The target is U6 snRNA-associated Sm-like protein LSm5 from Heterotrichida.

Target sequence: MAYEGGGSILPLKMLDKCIGQKVWLILRDDREFCGVLKGHDEYFNMVLQEVKEYELVENQRILTTRHSILLNGANILMIVPGSEPDYDS

Starting minibinder: MDDEILIMPEFELRNYLKAGGDEEEARKAIEEIIDALDKVYKKNPDRSLLKFIIRELREALRNGKFEEYYKDGKFVNFFEEIEEKYRKSQ

Predicted complex (target, then binder):
Amino acid sequence: MAYEGGGSILPLKMLDKCIGQKVWLILRDDREFCGVLKGHDEYFNMVLQEVKEYELVENQRILTTRHSILLNGANILMIVPGSEPDYDS
Amino acid sequence: MDDEILIMPEFELRNYLKAGGDEEEARKAIEEIIDALDKVYKKNPDRSLLKFIIRELREALRNGKFEEYYKDGKFVNFFEEIEEKYRKSQ
């Protein structure tokens, strides 16, 4: 608790609780991912499974599914546990 | 878990913003965060804190407050201050 965020210790504990759960990840480059978090490191690099990737291309949302990905944490802006986008529902 | 939404920690966001190297790049990154928050709020409208954060971030961009937090790398503190302001307004 005295470690004021110079590392990612507090967010990492919260992210640990998300292992095995579906998470919605929003990246800086108009990409979003929704999948089951299988693991992560202290730099928020993540392994996701059963992934839906959404990308905005020429004003169209393109959905790509992937079995498993390793996502670089440097591009992640937001992690939303237990939620998913509602683009075509 | 549905109680919290994790925004990239101050350290990682600071590195991301520094990679752009100037204030305009940092401003664009905050606009991206605002857009992401808006998407999450639309799915979670019962979380009035998200609406409050969105408003405070937009105002901080307009009035120059963002620059104070950006230069010192205290962006996490900025979110904490917004949350505290929200609690006092309830």

Every structure and every verdict on binding here is computed, not measured.

Round 1 mutates the binder's aspartate 3 to leucine, methionine 8 to leucine and proline 9 to glycine, and comes out far ahead in the prediction. In the first helix, Leu8 keeps methionine's contacts with target Phe44, Ile76 and Leu77 and adds Ile79. Gly9 gains a backbone hydrogen bond to target Leu77, plausibly because it has the amide hydrogen that proline lacks. Leu3 makes no lasting contact. The binder shifts, bringing its Phe11 to target Pro11 and its Asn44 to target Ser83. The three mutations share the credit and form the new baseline.

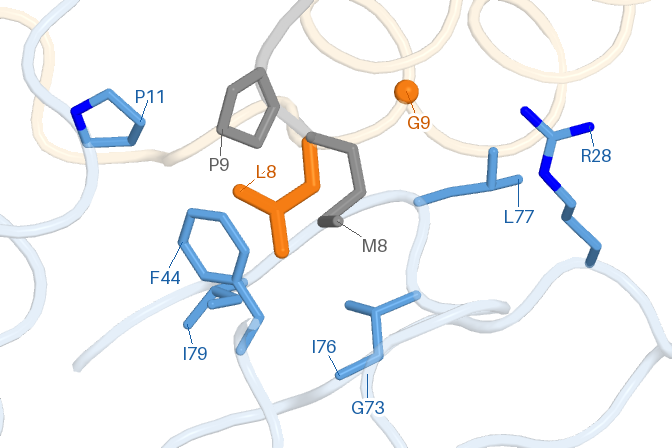
Methionine 8 to leucine and proline 9 to glycine near target Phe44, Leu77 and Ile79, with old side chains gray, new ones orange and target residues blue. Throughout, dashed lines are the polar contacts of just the one model drawn; some don't hold up in repeat predictions, and the text doesn't count them.

Round 2 changes isoleucine 7 to threonine, leucine 8 to methionine and phenylalanine 11 to tyrosine, which is computed to be unfavorable. Binder Met8 keeps leucine's partners and Tyr11 adds target Gly7, but Thr7 only grazes target Met78, where isoleucine rested. That lost nonpolar packing may be the cost. The baseline stands.

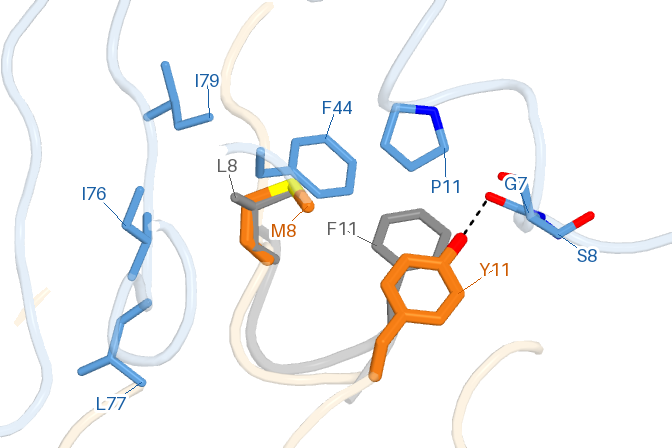
Leucine 8 to methionine and phenylalanine 11 to tyrosine, with target Gly7, Pro11 and Phe44.

In round 3, aspartate 2 to lysine, phenylalanine 11 to isoleucine and leucine 37 to methionine are together predicted to be very helpful. Lys2 has no steady partner, Ile11 touches target Glu4 as well as Pro11, and Met37, in the second helix, stays against target Met78. Binder Val40 gains contact with Met78 as Ile5 loses it, and Leu3 reaches target Lys17. These modest changes single out no cause. All three mutations enter the baseline.

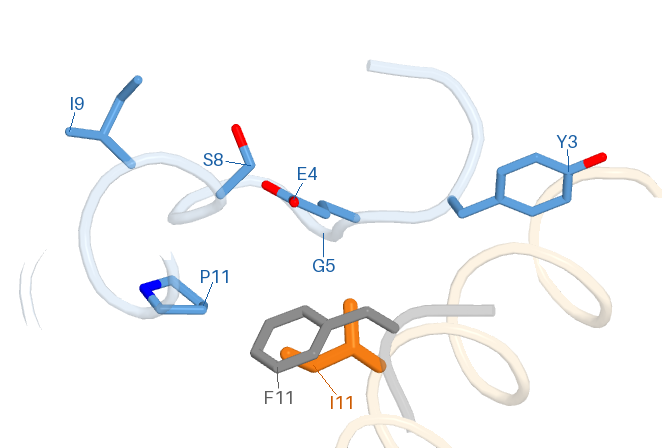
Phenylalanine 11 to isoleucine beside target Glu4 and Pro11.

Round 4 takes leucine 6 to phenylalanine, glutamate 32 to aspartate and lysine 43 to isoleucine, and comes out behind in the prediction. The pose moves, and Phe6, in the opening loop, adds target Cys18. The shorter Asp32 loses the salt bridge to target Arg28, while Ile43 gives up a salt bridge to target Asp86 and a hydrogen bond to the Glu84 backbone. These polar losses may outweigh the extra packing.

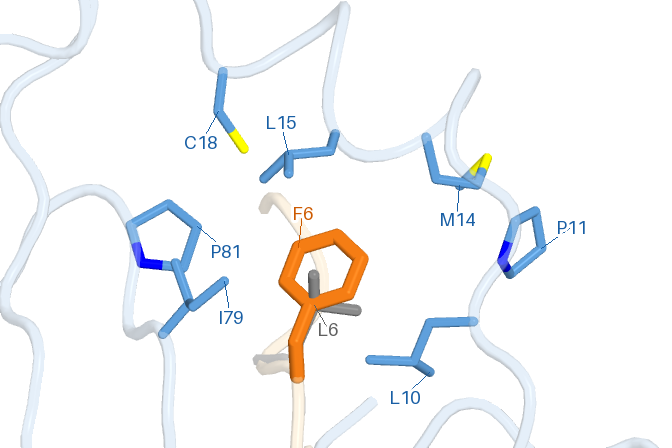
Leucine 6 to phenylalanine among target Met14, Leu15, Cys18 and Ile79.

Round 5, again from the round 3 baseline, tries isoleucine 7 to tyrosine, leucine 8 to isoleucine and valine 40 to alanine. The set is predicted to be very harmful, and yields no reliable pose from which to read contacts. Alanine probably cannot fill valine's place against target Trp24, Met78 and Val80, and isoleucine's branching may fit poorly beside target Phe44.

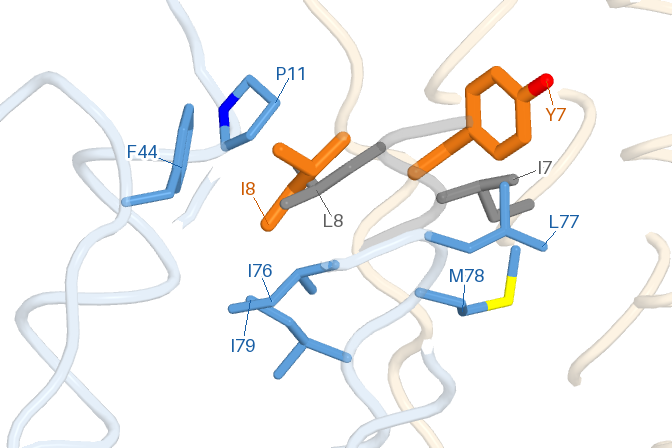
Leucine 8 to isoleucine and isoleucine 7 to tyrosine, with target Phe44, Ile76 and Met78.

Round 6 makes one mutation, isoleucine 5 to tryptophan, which is computed to be strongly unfavorable. This loop residue trades target Val80 for Met78 as the binder shifts. Despite some new contacts, its neighbors Leu3, Glu4 and Leu6 lose target Lys17, Met14 and Leu15, respectively. The large ring seems to push the loop out of its seat.

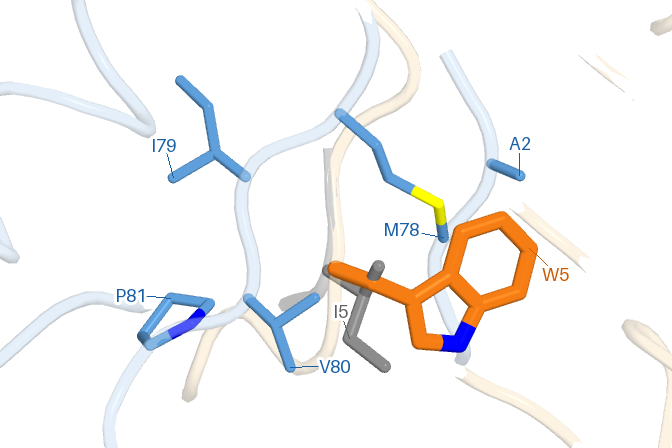
Isoleucine 5 to tryptophan near target Met78 and Val80.

With asparagine 15 to tryptophan, glutamate 32 to aspartate and lysine 39 to tyrosine, round 7 comes out far behind in the prediction. The binder's placement becomes uncertain. In the baseline, binder Glu32 pairs with target Arg28 and binder Lys39 with target Glu32, so both salt bridges are at risk. Tryptophan also adds bulk where asparagine merely brushed target Gly5.

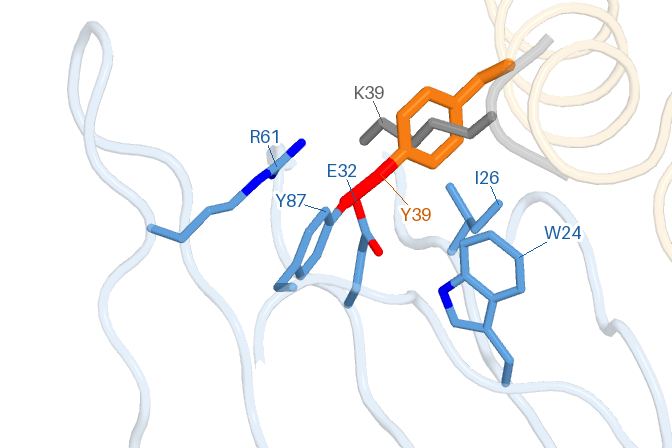
Lysine 39 to tyrosine, with target Trp24, Glu32 and Arg61.

Round 8 combines glutamate 4 to arginine, isoleucine 7 to glutamate and glutamate 12 to aspartate, and is predicted to be very harmful. No dependable complex emerges. Possible causes are a new charge beside nonpolar target Leu77 and Met78, a shorter reach from position 12 to its salt-bridge partner, target Arg28, and disturbed packing between position 4 and target Met14.

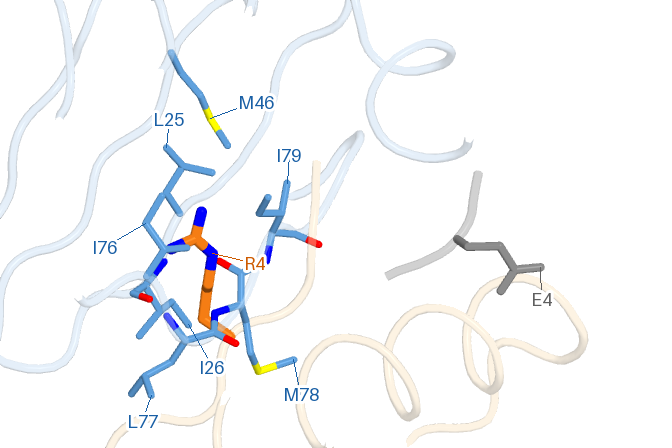
Glutamate 4 to arginine, laid onto the baseline pose, with target Leu77, Met78 and Ile79.

In round 9, isoleucine 7 to phenylalanine, lysine 39 to asparagine and lysine 43 to histidine are computed to be strongly unfavorable. The pose is unresolved, but both lysines form salt bridges in the baseline, to target Glu32 and Asp86. Shorter, largely neutral side chains would be unlikely to replace them.

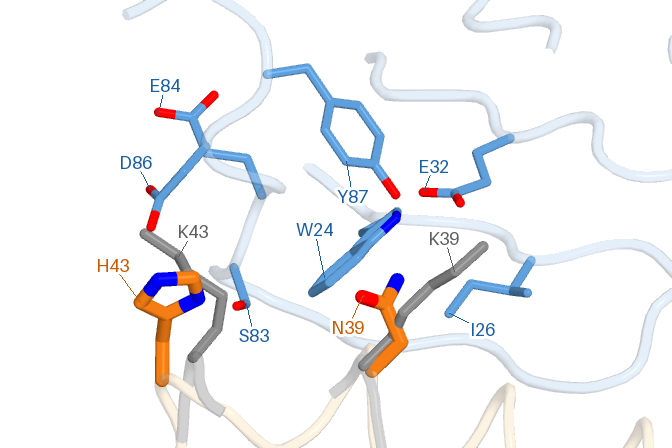
Lysine 43 to histidine and lysine 39 to asparagine, laid onto the baseline pose, with target Trp24, Glu32 and Asp86.

Round 10 changes leucine 6 to tryptophan, asparagine 15 to lysine and valine 40 to phenylalanine, and comes out far behind in the prediction, without a trustworthy pose. Binder Leu6 already nestles against target Met14, Leu15 and Ile79, and binder Val40 against target Trp24, Met78 and Val80. Aromatic rings may overfill both sites.

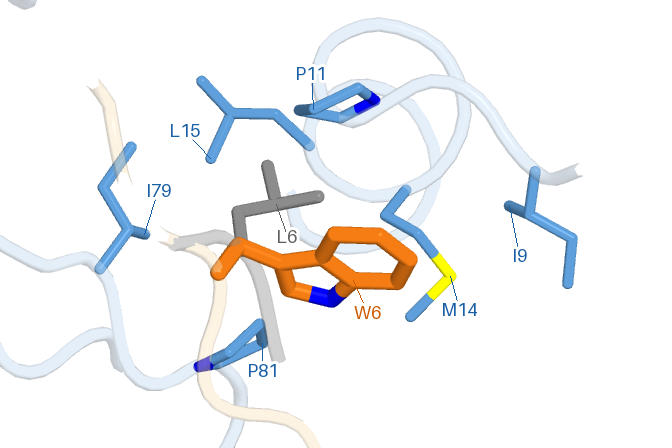
Leucine 6 to tryptophan near target Met14, Leu15 and Ile79.

Round 11 tests isoleucine 7 to phenylalanine alone, and it is predicted to be harmful. The ring lies against target Ala2 and Met78, where isoleucine only skimmed Leu77 and Met78. Elsewhere, binder Ala36 loses target Leu77, and binder Glu32 gains a hydrogen bond to the backbone of target Asp29 while nearing its negative charge. The added contact may come at the second helix's expense.

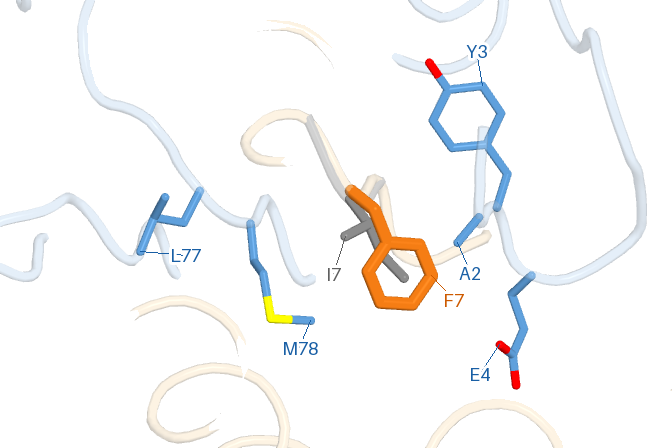
Isoleucine 7 to phenylalanine beside target Ala2, Leu77 and Met78.

Round 12 brings leucine 6 to valine, glycine 9 to tyrosine and isoleucine 33 to valine, a set computed to be strongly unfavorable. The binder cannot be placed with confidence. Valine may fall short of leucine's nonpolar partners, and tyrosine may crowd the backbone bond from position 9 to target Leu77. Binder Ile33 had little contact to lose.

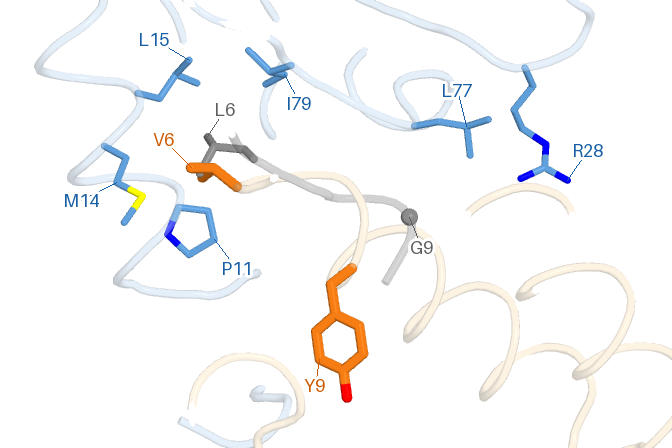
Leucine 6 to valine and glycine 9 to tyrosine, with target Met14, Leu77 and Ile79.

For round 13, isoleucine 7 to valine, leucine 8 to alanine and glutamate 12 to aspartate are predicted to be very harmful. All three shorten side chains, and no clear pose results. Alanine would likely leave a gap against target Phe44, Ile76 and Ile79, while aspartate may miss target Arg28.

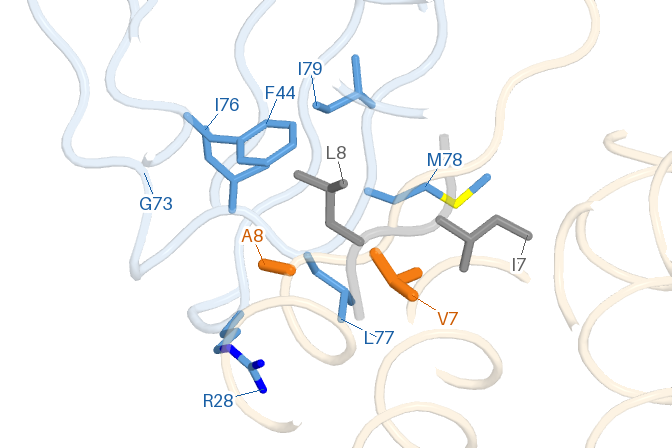
Leucine 8 to alanine and isoleucine 7 to valine near target Phe44, Ile76 and Met78.

Round 14 mutates leucine 3 to alanine, leucine 6 to lysine and lysine 43 to arginine, and comes out far behind in the prediction. With the pose uncertain, a charge in the nonpolar site of binder Leu6 is one suspect. Alanine also trims the side chain that met target Lys17, Gln21 and Pro81, whereas arginine preserves the charge facing target Asp86.

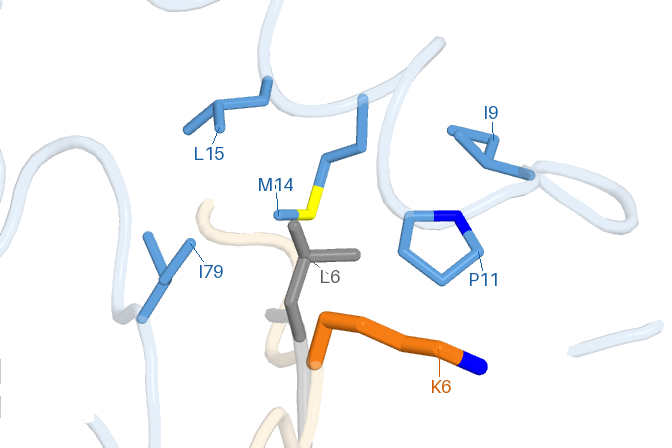
Leucine 6 to lysine among target Met14, Leu15 and Ile79.

In round 15, leucine 6 to methionine, leucine 8 to valine and alanine 36 to leucine are computed to be strongly unfavorable. All remain nonpolar, yet no convincing complex forms, which suggests that shape matters. Binder Ala36 sits against target Ile26, Leu77 and Met78, possibly without room for leucine, and valine may underfill position 8.

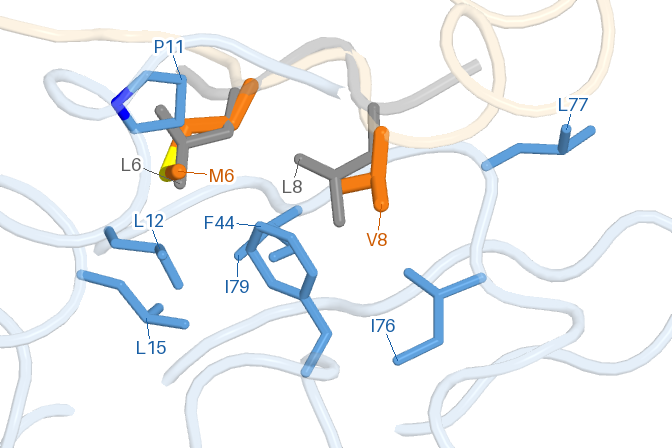
Leucine 6 to methionine and leucine 8 to valine, with target Leu15, Phe44 and Ile79.

Round 16 takes glutamate 4 to aspartate, isoleucine 33 to tyrosine and methionine 37 to glutamine, and is predicted to be very harmful. New contacts cannot be read reliably. Glutamine would put a polar amide against target Met78, tyrosine may crowd target Leu77, and aspartate offers less reach toward target Met14.

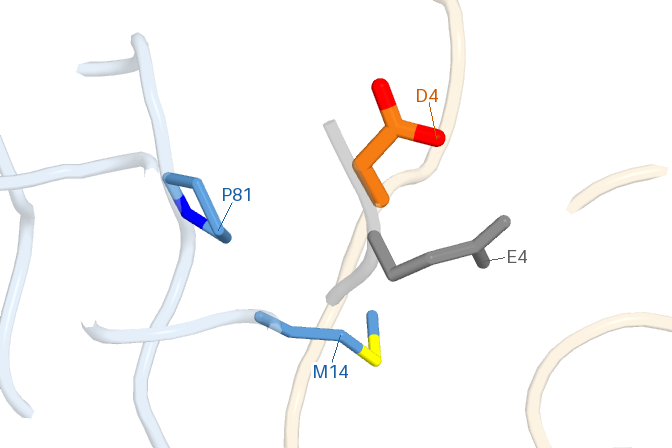
Glutamate 4 to aspartate near target Met14 and Pro81.

With leucine 6 to tyrosine, isoleucine 11 to methionine and glutamate 32 to serine, round 17 comes out far behind in the prediction and has no settled pose. Serine cannot keep the salt bridge to target Arg28, and tyrosine's ring and hydroxyl may suit the leucine site poorly. Methionine's effect near target Pro11 is unknown.

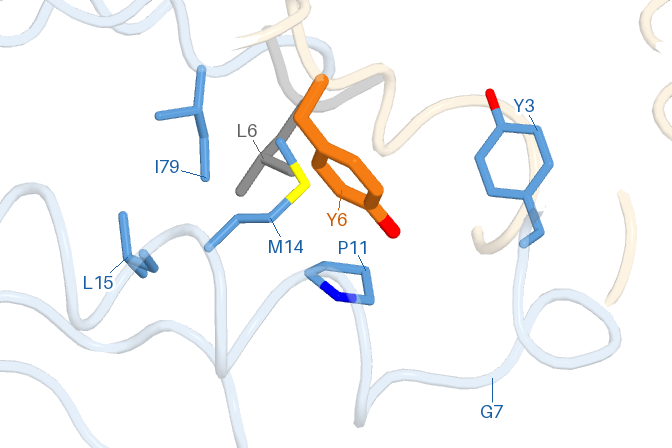
Leucine 6 to tyrosine, with target Pro11, Met14, Leu15 and Ile79.

Round 18 changes alanine 29 to leucine, which is computed to be favorable. Alanine, in the second helix, had no lasting contact, whereas leucine reaches target Arg28. It may help seat that arginine between binder Glu12 and Glu32. Binder Ile11 also gains target Ala2, while Lys43 loses target Pro85. The mutation is kept.

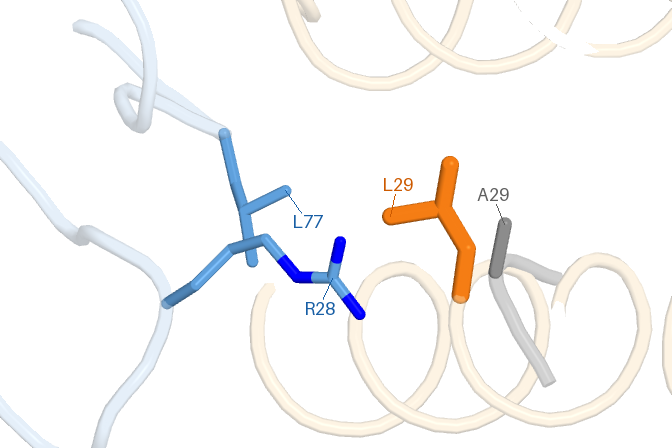
Alanine 29 to leucine beside target Arg28 and Leu77.

The best design carries the mutations of rounds 1, 3 and 18, and comes out far ahead of the start in the prediction, with a confidently modelled interface.

Final sequence: MKLEILILGEIELRNYLKAGGDEEEARKLIEEIIDAMDKVYKKNPDRSLLKFIIRELREALRNGKFEEYYKDGKFVNFFEEIEEKYRKSQ

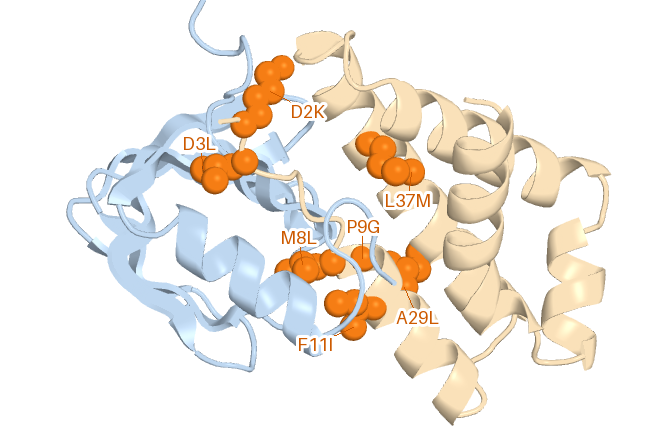
The final complex, with the target pale blue, the binder pale orange and side chains that differ from the start as orange spheres.

The predictions favor a binder that lays its backbone along the target's strand, with hydrogen bonds from binder positions 6, 8 and 9 to target Ile79 and Leu77. They favor leucine at 6 against target Met14 and Leu15, leucine at 8 against target Phe44 and Ile76, and glycine at 9. On the second helix, small Ala36 and nonpolar Met37 and Val40 cover target Met78 and its neighbors.

Around this core, the favored binder meets target Arg28 with glutamates at 12 and 32 and leucine at 29. It keeps lysines at 39 and 43 beside target Trp24, with Lys39 bridging to target Glu32.

The clearest things to avoid are tryptophan at 5 and phenylalanine at 7, each predicted to do worse than isoleucine when tested alone. The predictions also lean against replacing Leu6, shrinking Leu8, resizing Val40 or shortening the salt-bridging side chains, though those lessons come from combined mutations and are less certain.